# Design review: a minibinder against an archaeal PemK-like toxin

The target was an archaeal PemK-like, MazF-like toxin of a type II toxin-antitoxin system.

Target sequence: MTGSQPFQRADVVKHPAPFKNPPNHRYFVVLSDDDHPFHGEEYAVVALTSKQRPEAVEIEADDWRFGGPPGDSYASPWYTFTIKHADIGSAQGSITDAMADTIANEAASYLGV

The 63-residue starting design: HDEAEEKYLKRSFRRSVKKLKKNGASAEEYARMRDSFRQQIAEYGDPAEFERYMDRVMRRILN

Predicted structure:
Amino acid sequence: MTGSQPFQRADVVKHPAPFKNPPNHRYFVVLSDDDHPFHGEEYAVVALTSKQRPEAVEIEADDWRFGGPPGDSYASPWYTFTIKHADIGSAQGSITDAMADTIANEAASYLGV
Amino acid sequence: HDEAEEKYLKRSFRRSVKKLKKNGASAEEYARMRDSFRQQIAEYGDPAEFERYMDRVMRRILN
């Protein structure tokens, strides 16, 4: 019941991988903000991966406002999800607004717009 | 208890404070950054000791 502060756009969080069995934890960048009708309870996110692919968006050291993993990080903009606040494990850092915007624009391109 | 992960978190925290200082971050952003590291350290080390570490680093860098 006691809620933590809502995560913000550009935050990176740890959450079980929705598409894995057994589920393991993955990192996700939050792309939604307080304009989302369920902000604070649910978030629109994109999955991160350590594997480089031509279509992935690389997140470099300077793209982190704070925190971040020790190795290379990539966003997979085709892996969009809605996740619940209650299922988020821990905050892992935050990327720059410019990088969040880049990832969001790439993710939108996969929605047939 | 993971000494390697705790050491990484300390280094990551120092870098993060320097980045926030360089970018002119707000007090709210510093608080969010500290909360993120507080959540992370709980899995690997002593939260009270890490809290003191964070205070010391911030005093040193932000003076």

The binder sat with two helices against a surface made largely of loops. Its first helix followed the target's Ala61 to Pro70 stretch. Its second covered target Phe66 and Gly67, reached target Ser90 to Gln92, and made salt bridges with target Asp11, Lys14 and Arg65.

All structures and binding outcomes here are predictions, with no measurements behind them. Each step was compared with the parent sequence, the best design up to that point. Substitutions and residues belong to the binder unless marked as the target's.

## The target's Trp64 to Pro70 loop

Step 1 combined Glu5→Met + Lys19→Asn + Asn23→Glu. Only Lys19 had held steady contacts, hydrogen-bonding to the backbone of target Ala61 and Trp64. Predicted binding was stronger, and this became the parent sequence. Met5 rested on target Pro70, Asn19 kept the bond to target Trp64, and Glu23 formed a salt bridge with target Arg65. Leu20 also gained contact with target Phe66. The added charge pair and nonpolar contacts may all have contributed.

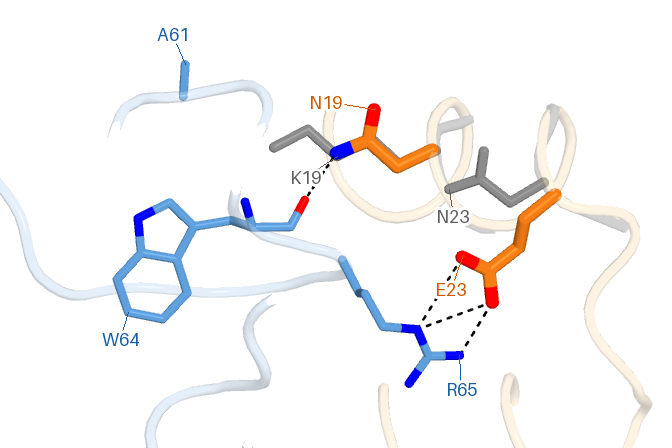
Lys19→Asn + Asn23→Glu near target Ala61, Trp64 and Arg65, with old side chains gray, new ones orange and target residues blue. Dashes in these pictures mark polar contacts in a single prediction; some don't hold up in repeat predictions, and the text doesn't count them.

Step 2 tried Ser16→Tyr + Met33→Trp + Gln39→Ser. Ser16 and Met33 had lain against target Phe66, while Ser16 and Gln39 bonded to the backbone of target Gly67 and Ala91, respectively. The set was predicted to impair binding severely. No reliable binding arrangement emerged, perhaps because two large rings crowded the loop.

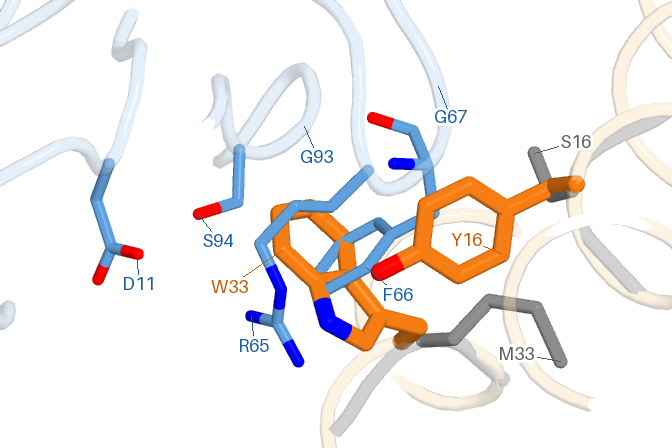
Ser16→Tyr + Met33→Trp, overlaid on the parent's pose, near target Phe66 and Gly67.

Step 3 made Tyr8→Phe + Glu23→Asp. Tyr8 had covered target Pro69 and Pro70 and hydrogen-bonded to the backbone of target Gly68 and Pro69; Glu23 had paired with target Arg65. Predicted binding was essentially unchanged, so the parent sequence stayed. Phe8 kept both proline contacts, suggesting that the hydroxyl was dispensable, while the shorter Asp23 only grazed the arginine.

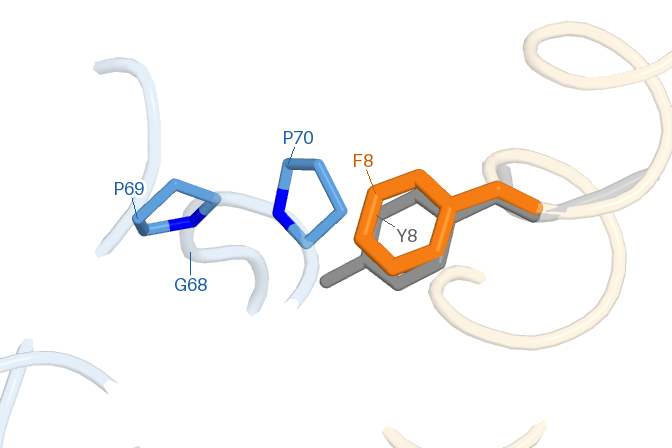
Tyr8→Phe beside target Gly68, Pro69 and Pro70.

## Around target Arg65 and Asp11

In step 4, Glu29→His replaced another salt-bridge partner of target Arg65. The substitution was computed to be unfavorable. His29 still touched and hydrogen-bonded to the arginine, but the first helix lost several packing contacts. A mostly neutral ring was probably a poor substitute for a negative charge.

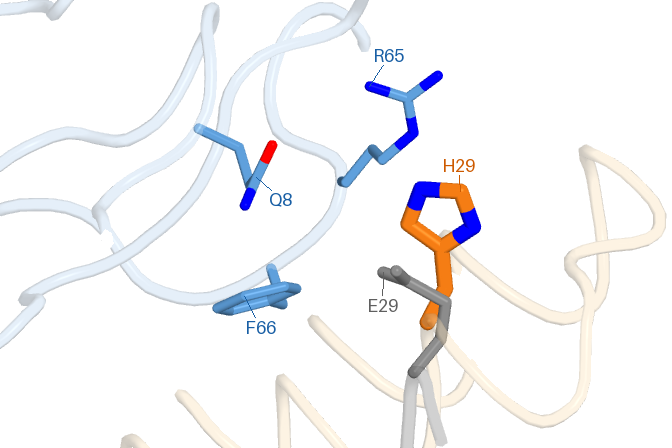
Glu29→His with target Gln8, Arg65 and Phe66.

Step 5 tested Arg32→Trp. Arg32 had bonded to target Gln8 and paired with target Asp11, although it lay near the like charge of target Arg65. The change was computed to be about neutral and was not kept. Trp32 settled against target Phe7, Phe66 and Ala91, so nonpolar contact and relief of repulsion may have offset the lost polar bonds.

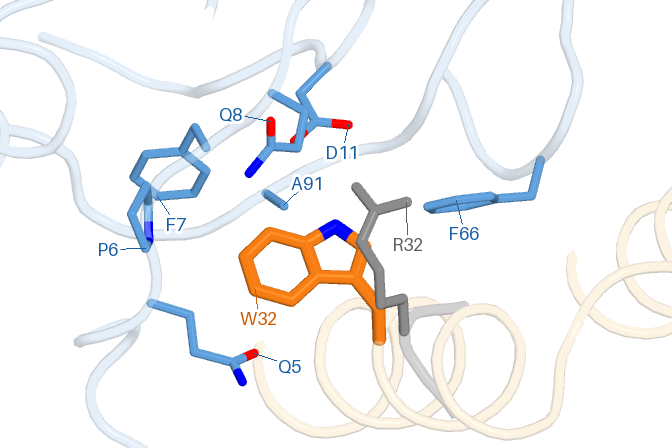
Arg32→Trp among target Phe7, Gln8, Asp11, Phe66 and Ala91.

Step 6 introduced Glu29→Phe + Gln40→Asn, where the old residues had paired with target Arg65 and touched target Gln92, respectively. Predicted binding was much weaker. Phe29 lay against target Arg65 and Phe66, and Asn40 hydrogen-bonded to target Gln92. Losing the salt bridge was a plausible cause, as in step 4, though Asn40 could have contributed.

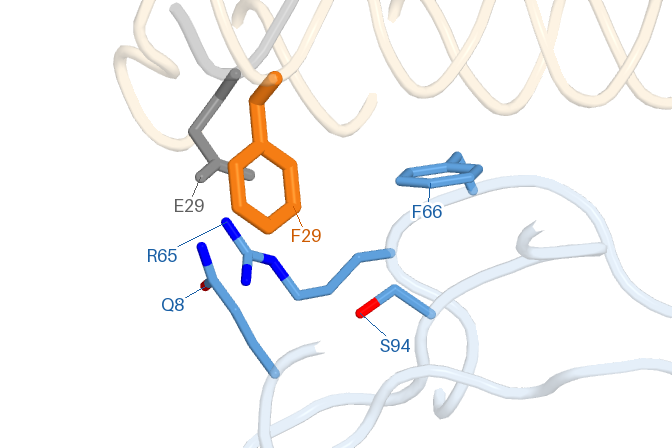
Glu29→Phe beside target Arg65 and Phe66.

## The target's proline pair and Ala91 to Gly93 segment

Step 7 combined Tyr8→Trp + Leu20→Ala + Arg32→Thr. On the target, these positions had engaged the proline pair, Phe66, and Gln8 with Asp11, respectively. The combination was predicted to destabilize the complex greatly. The binder could not be placed with confidence, and with three contact sites altered, no single cause stood out.

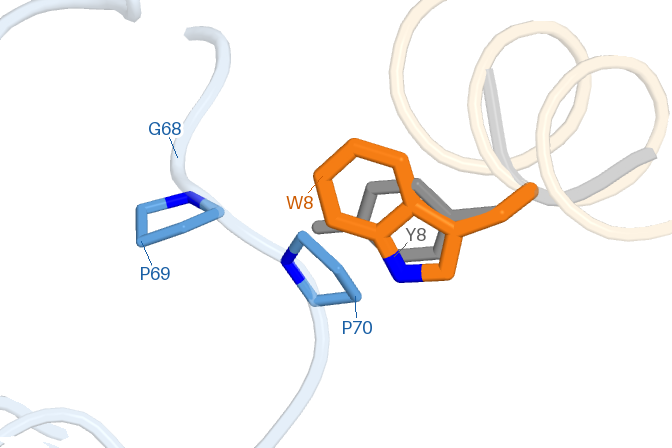
Tyr8→Trp, overlaid on the parent's pose, beside target Gly68 to Pro70.

Step 8 tried Tyr8→Phe + Ser36→Asn. Tyr8 had covered the target prolines, and Ser36 had hydrogen-bonded to the backbone of target Ala91. Predicted binding hardly moved, and neither substitution was retained. Phe8 held the prolines, while Asn36 touched target Phe66 and Ala91 and bonded to the backbone of target Gln92 and Gly93. Position 36 apparently had room for more than serine.

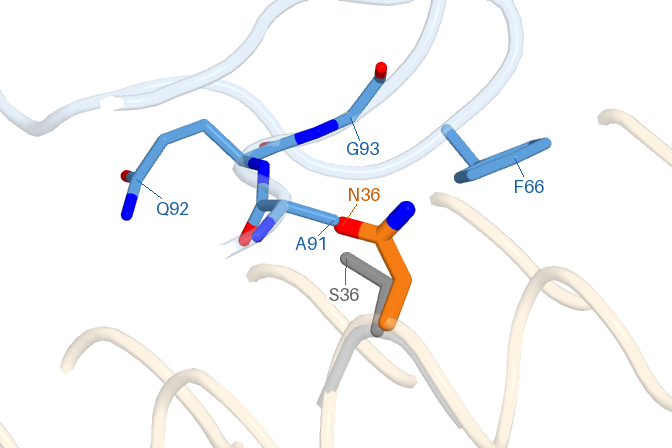
Ser36→Asn with target Phe66 and Ala91 to Gly93.

Step 9 made Tyr8→Ser alone, replacing the ring over target Pro69 and Pro70. This was predicted to weaken binding sharply. Ser8 scarcely reached target Pro70. Together with the phenylalanine variants, this suggested that the ring mattered more than the hydroxyl, as aromatic faces pack well against proline.

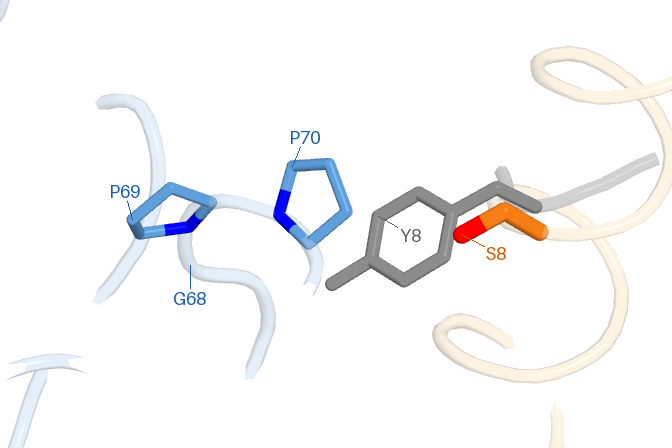
Tyr8→Ser beside target Gly68 to Pro70.

In step 10, Arg32→Gln + Ser36→Ala changed the partners of target Gln8, Asp11 and Ala91. The pair was computed to be highly unfavorable and gave no dependable pose. It may have removed polar bonds without supplying enough packing in return.

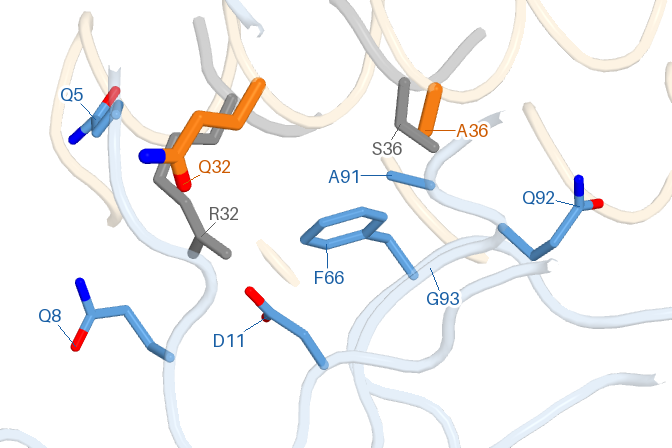
Arg32→Gln + Ser36→Ala near target Gln8, Asp11 and Ala91.

Step 11 tested Tyr8→Ile + Phe37→Asn + Tyr44→Asp. Tyr8 had covered the target prolines, Phe37 had rested on target Gly67, and Tyr44 had brushed target Lys14. Predicted binding was far weaker, and the binder's placement was uncertain. Removing three rings probably cost packing against the loop and possibly within the binder.

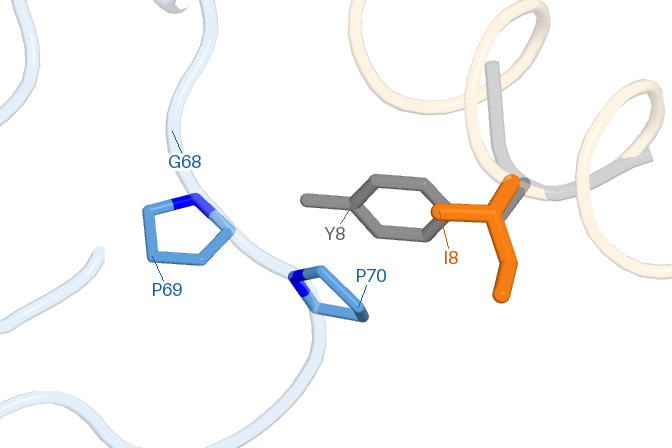
Tyr8→Ile beside target Gly68 to Pro70.

## The surface around target Phe66

Step 12 introduced Arg15→Thr + Met33→Trp + Gln39→Ile. Arg15 had grazed target Gly67, Met33 had lain against target Phe66, and Gln39 had contacted target Met1 and Ala91. The set was predicted to impair binding greatly, with no trustworthy pose. It shared Trp33 with step 2, which hinted at crowding, but neither step isolated that substitution.

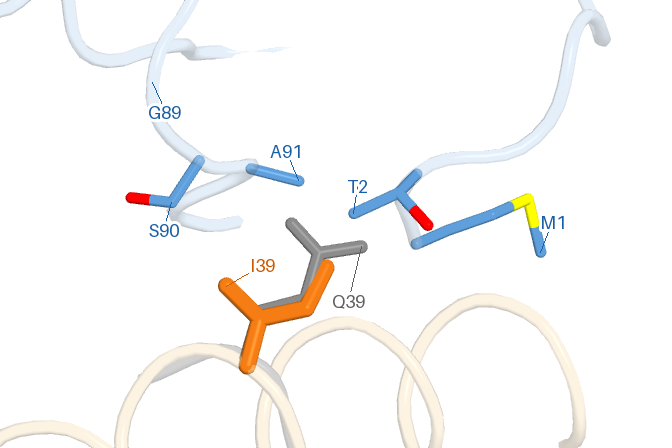
Gln39→Ile, overlaid on the parent's pose, near target Met1, Ser90 and Ala91.

Step 13 paired Met33→Leu + Ser36→Phe, at positions that had contacted target Phe66 and Ala91, respectively. These were computed to be strongly unfavorable. The model gave no reliable contacts, though a branched leucine and a bulky ring one helical turn apart may have fitted poorly.

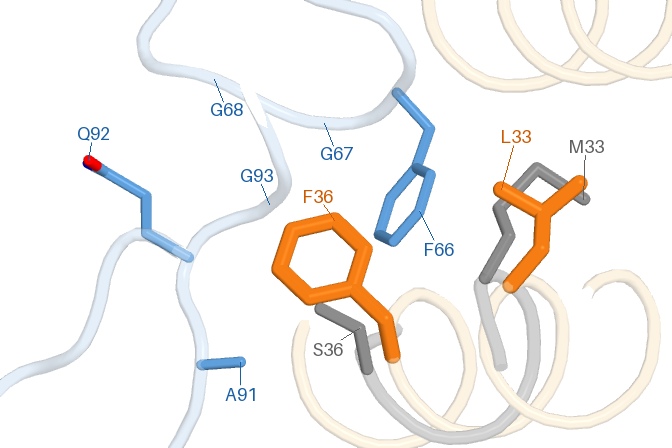
Met33→Leu + Ser36→Phe near target Phe66, Gly67 and Ala91.

Step 14 made Glu23→Asp + Ser36→Phe, altering the partners of target Arg65 and the target Ala91 backbone. Predicted binding was weaker. Asp23 kept the salt bridge, and Phe36 spread across target Phe66, Gly67 and Ala91 to Gly93. However, Phe37 lost its contact with target Gly67 and Gln39 its backbone bond, so the ring may have displaced its neighbors. The larger loss in step 13 also cast suspicion on Leu33.

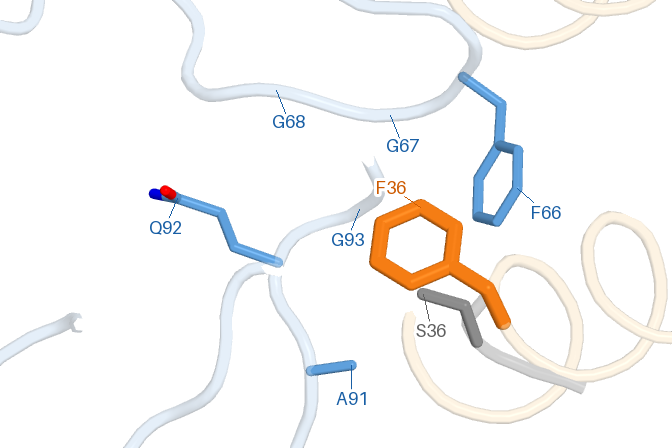
Ser36→Phe among target Phe66, Gly67 and Ala91 to Gly93.

Step 15 tested Met33→Asn alone, at a side chain that had rested on target Phe66. It was predicted to destabilize the complex severely, leaving no well-defined pose. A short polar amide probably could not replace methionine's flexible, nonpolar reach toward the ring.

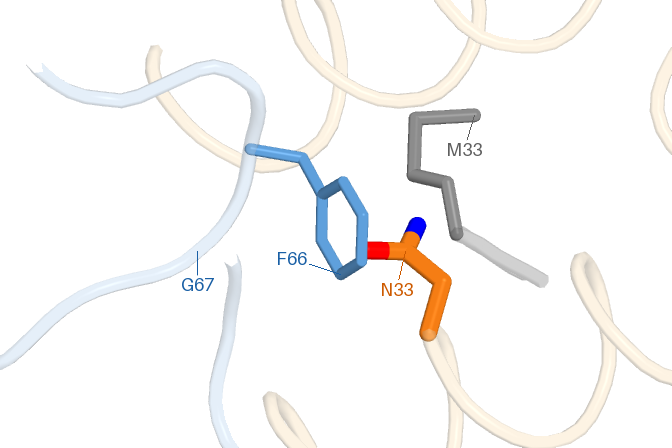
Met33→Asn beside target Phe66 and Gly67.

## Both helices along the target's loop and strand

Step 16 combined Tyr8→Phe + Arg15→Lys. Tyr8 had packed and hydrogen-bonded at the target prolines, while Arg15 had only skimmed target Gly67. The pair was predicted to improve binding and entered the parent sequence. Phe8 kept the proline packing, and Lys15 lightly touched target Ala61. Phe8 had appeared in two neutral variants, which pointed tentatively to Lys15, but the contacts did not explain the gain.

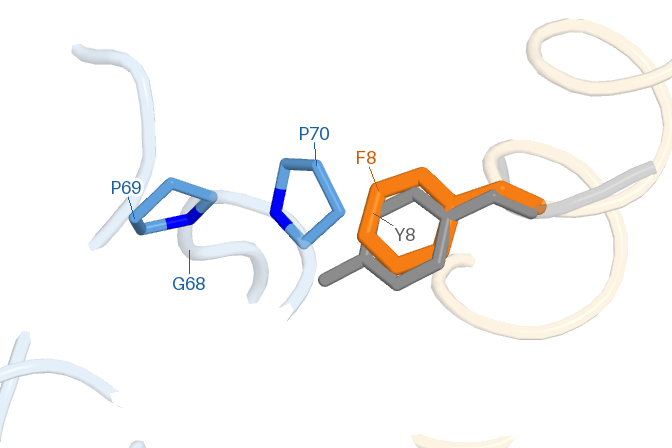
Tyr8→Phe with target Gly68 to Pro70.

Step 17 tried Phe37→Tyr + Gln40→Glu + Asn63→Gln. Phe37 had rested on target Gly67 and Gln40 on target Gln92; Asn63 had no lasting contact. Predicted binding was much weaker. Tyr37 hydrogen-bonded to the target Gly67 backbone, Glu40 hardly reached target Tyr27 and Gln92, and Gln63 remained unengaged. Burying a hydroxyl or adding a charge may have cost more than the new bond returned.

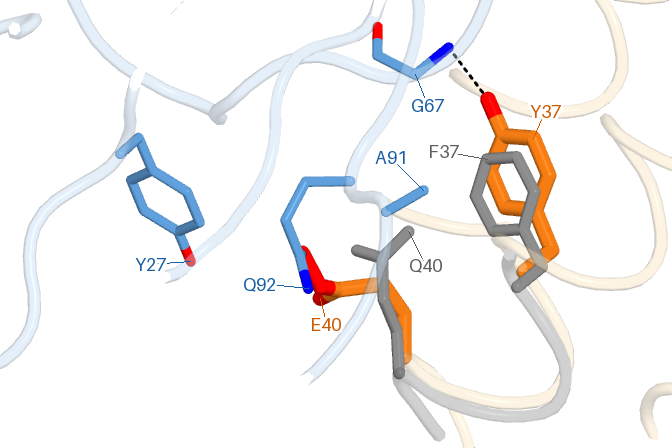
Phe37→Tyr + Gln40→Glu near target Tyr27, Gly67 and Gln92.

In step 18, Ser36→Val replaced the serine bonded to the backbone of target Ala91. The substitution was predicted to strengthen binding and was kept. Val36 nestled against target Phe66, Ala91, Gln92 and Gly93. Elsewhere, Lys15 gained a salt bridge with target Asp62, while Glu43 lost one with target Lys14. Valine probably filled the space better than serine without the bulk of phenylalanine.

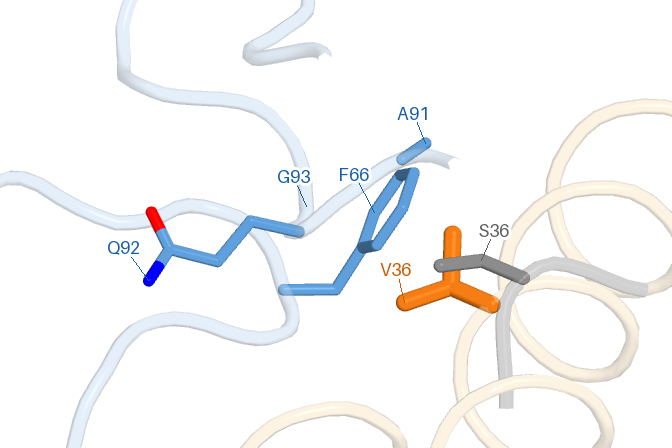
Ser36→Val among target Phe66 and Ala91 to Gly93.

## The whole interface

The best design carried Glu5→Met + Tyr8→Phe + Arg15→Lys + Lys19→Asn + Asn23→Glu + Ser36→Val. Its predicted binding was far stronger than the starting design's, and its interface was modelled with confidence.

Final sequence: HDEAMEKFLKRSFRKSVKNLKKEGASAEEYARMRDVFRQQIAEYGDPAEFERYMDRVMRRILN

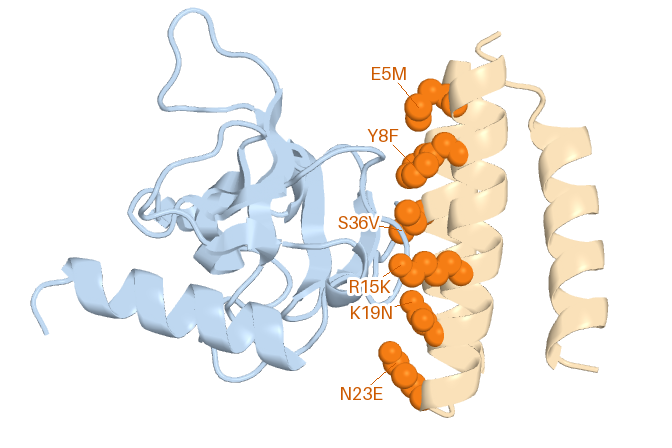
The final complex, with the target pale blue, the binder pale orange and side chains that differ from the start as orange spheres.

The predictions favored a closely fitted nonpolar patch over target Phe66 and Gly67, formed by Leu20, Met33, Val36 and Phe37, with the most direct evidence for methionine at 33 and compact valine at 36. They also favored phenylalanine or tyrosine at position 8 against the target prolines, and acidic side chains toward target Arg65, most clearly Glu29 and less certainly Glu23. Position 32 accepted either arginine's polar bonds or tryptophan's packing. Ser16, Asn19, Gln39 and Gln40 bonded to the target backbone and Lys15 paired with target Asp62, though none was tested alone.

The predictions disfavored shrinking position 8 to serine, removing the charge at 29, and placing a short polar residue at 33. Bulky rings at 33 or 36 and more polar residues at 37 also looked best avoided, although that evidence came only from combined substitutions.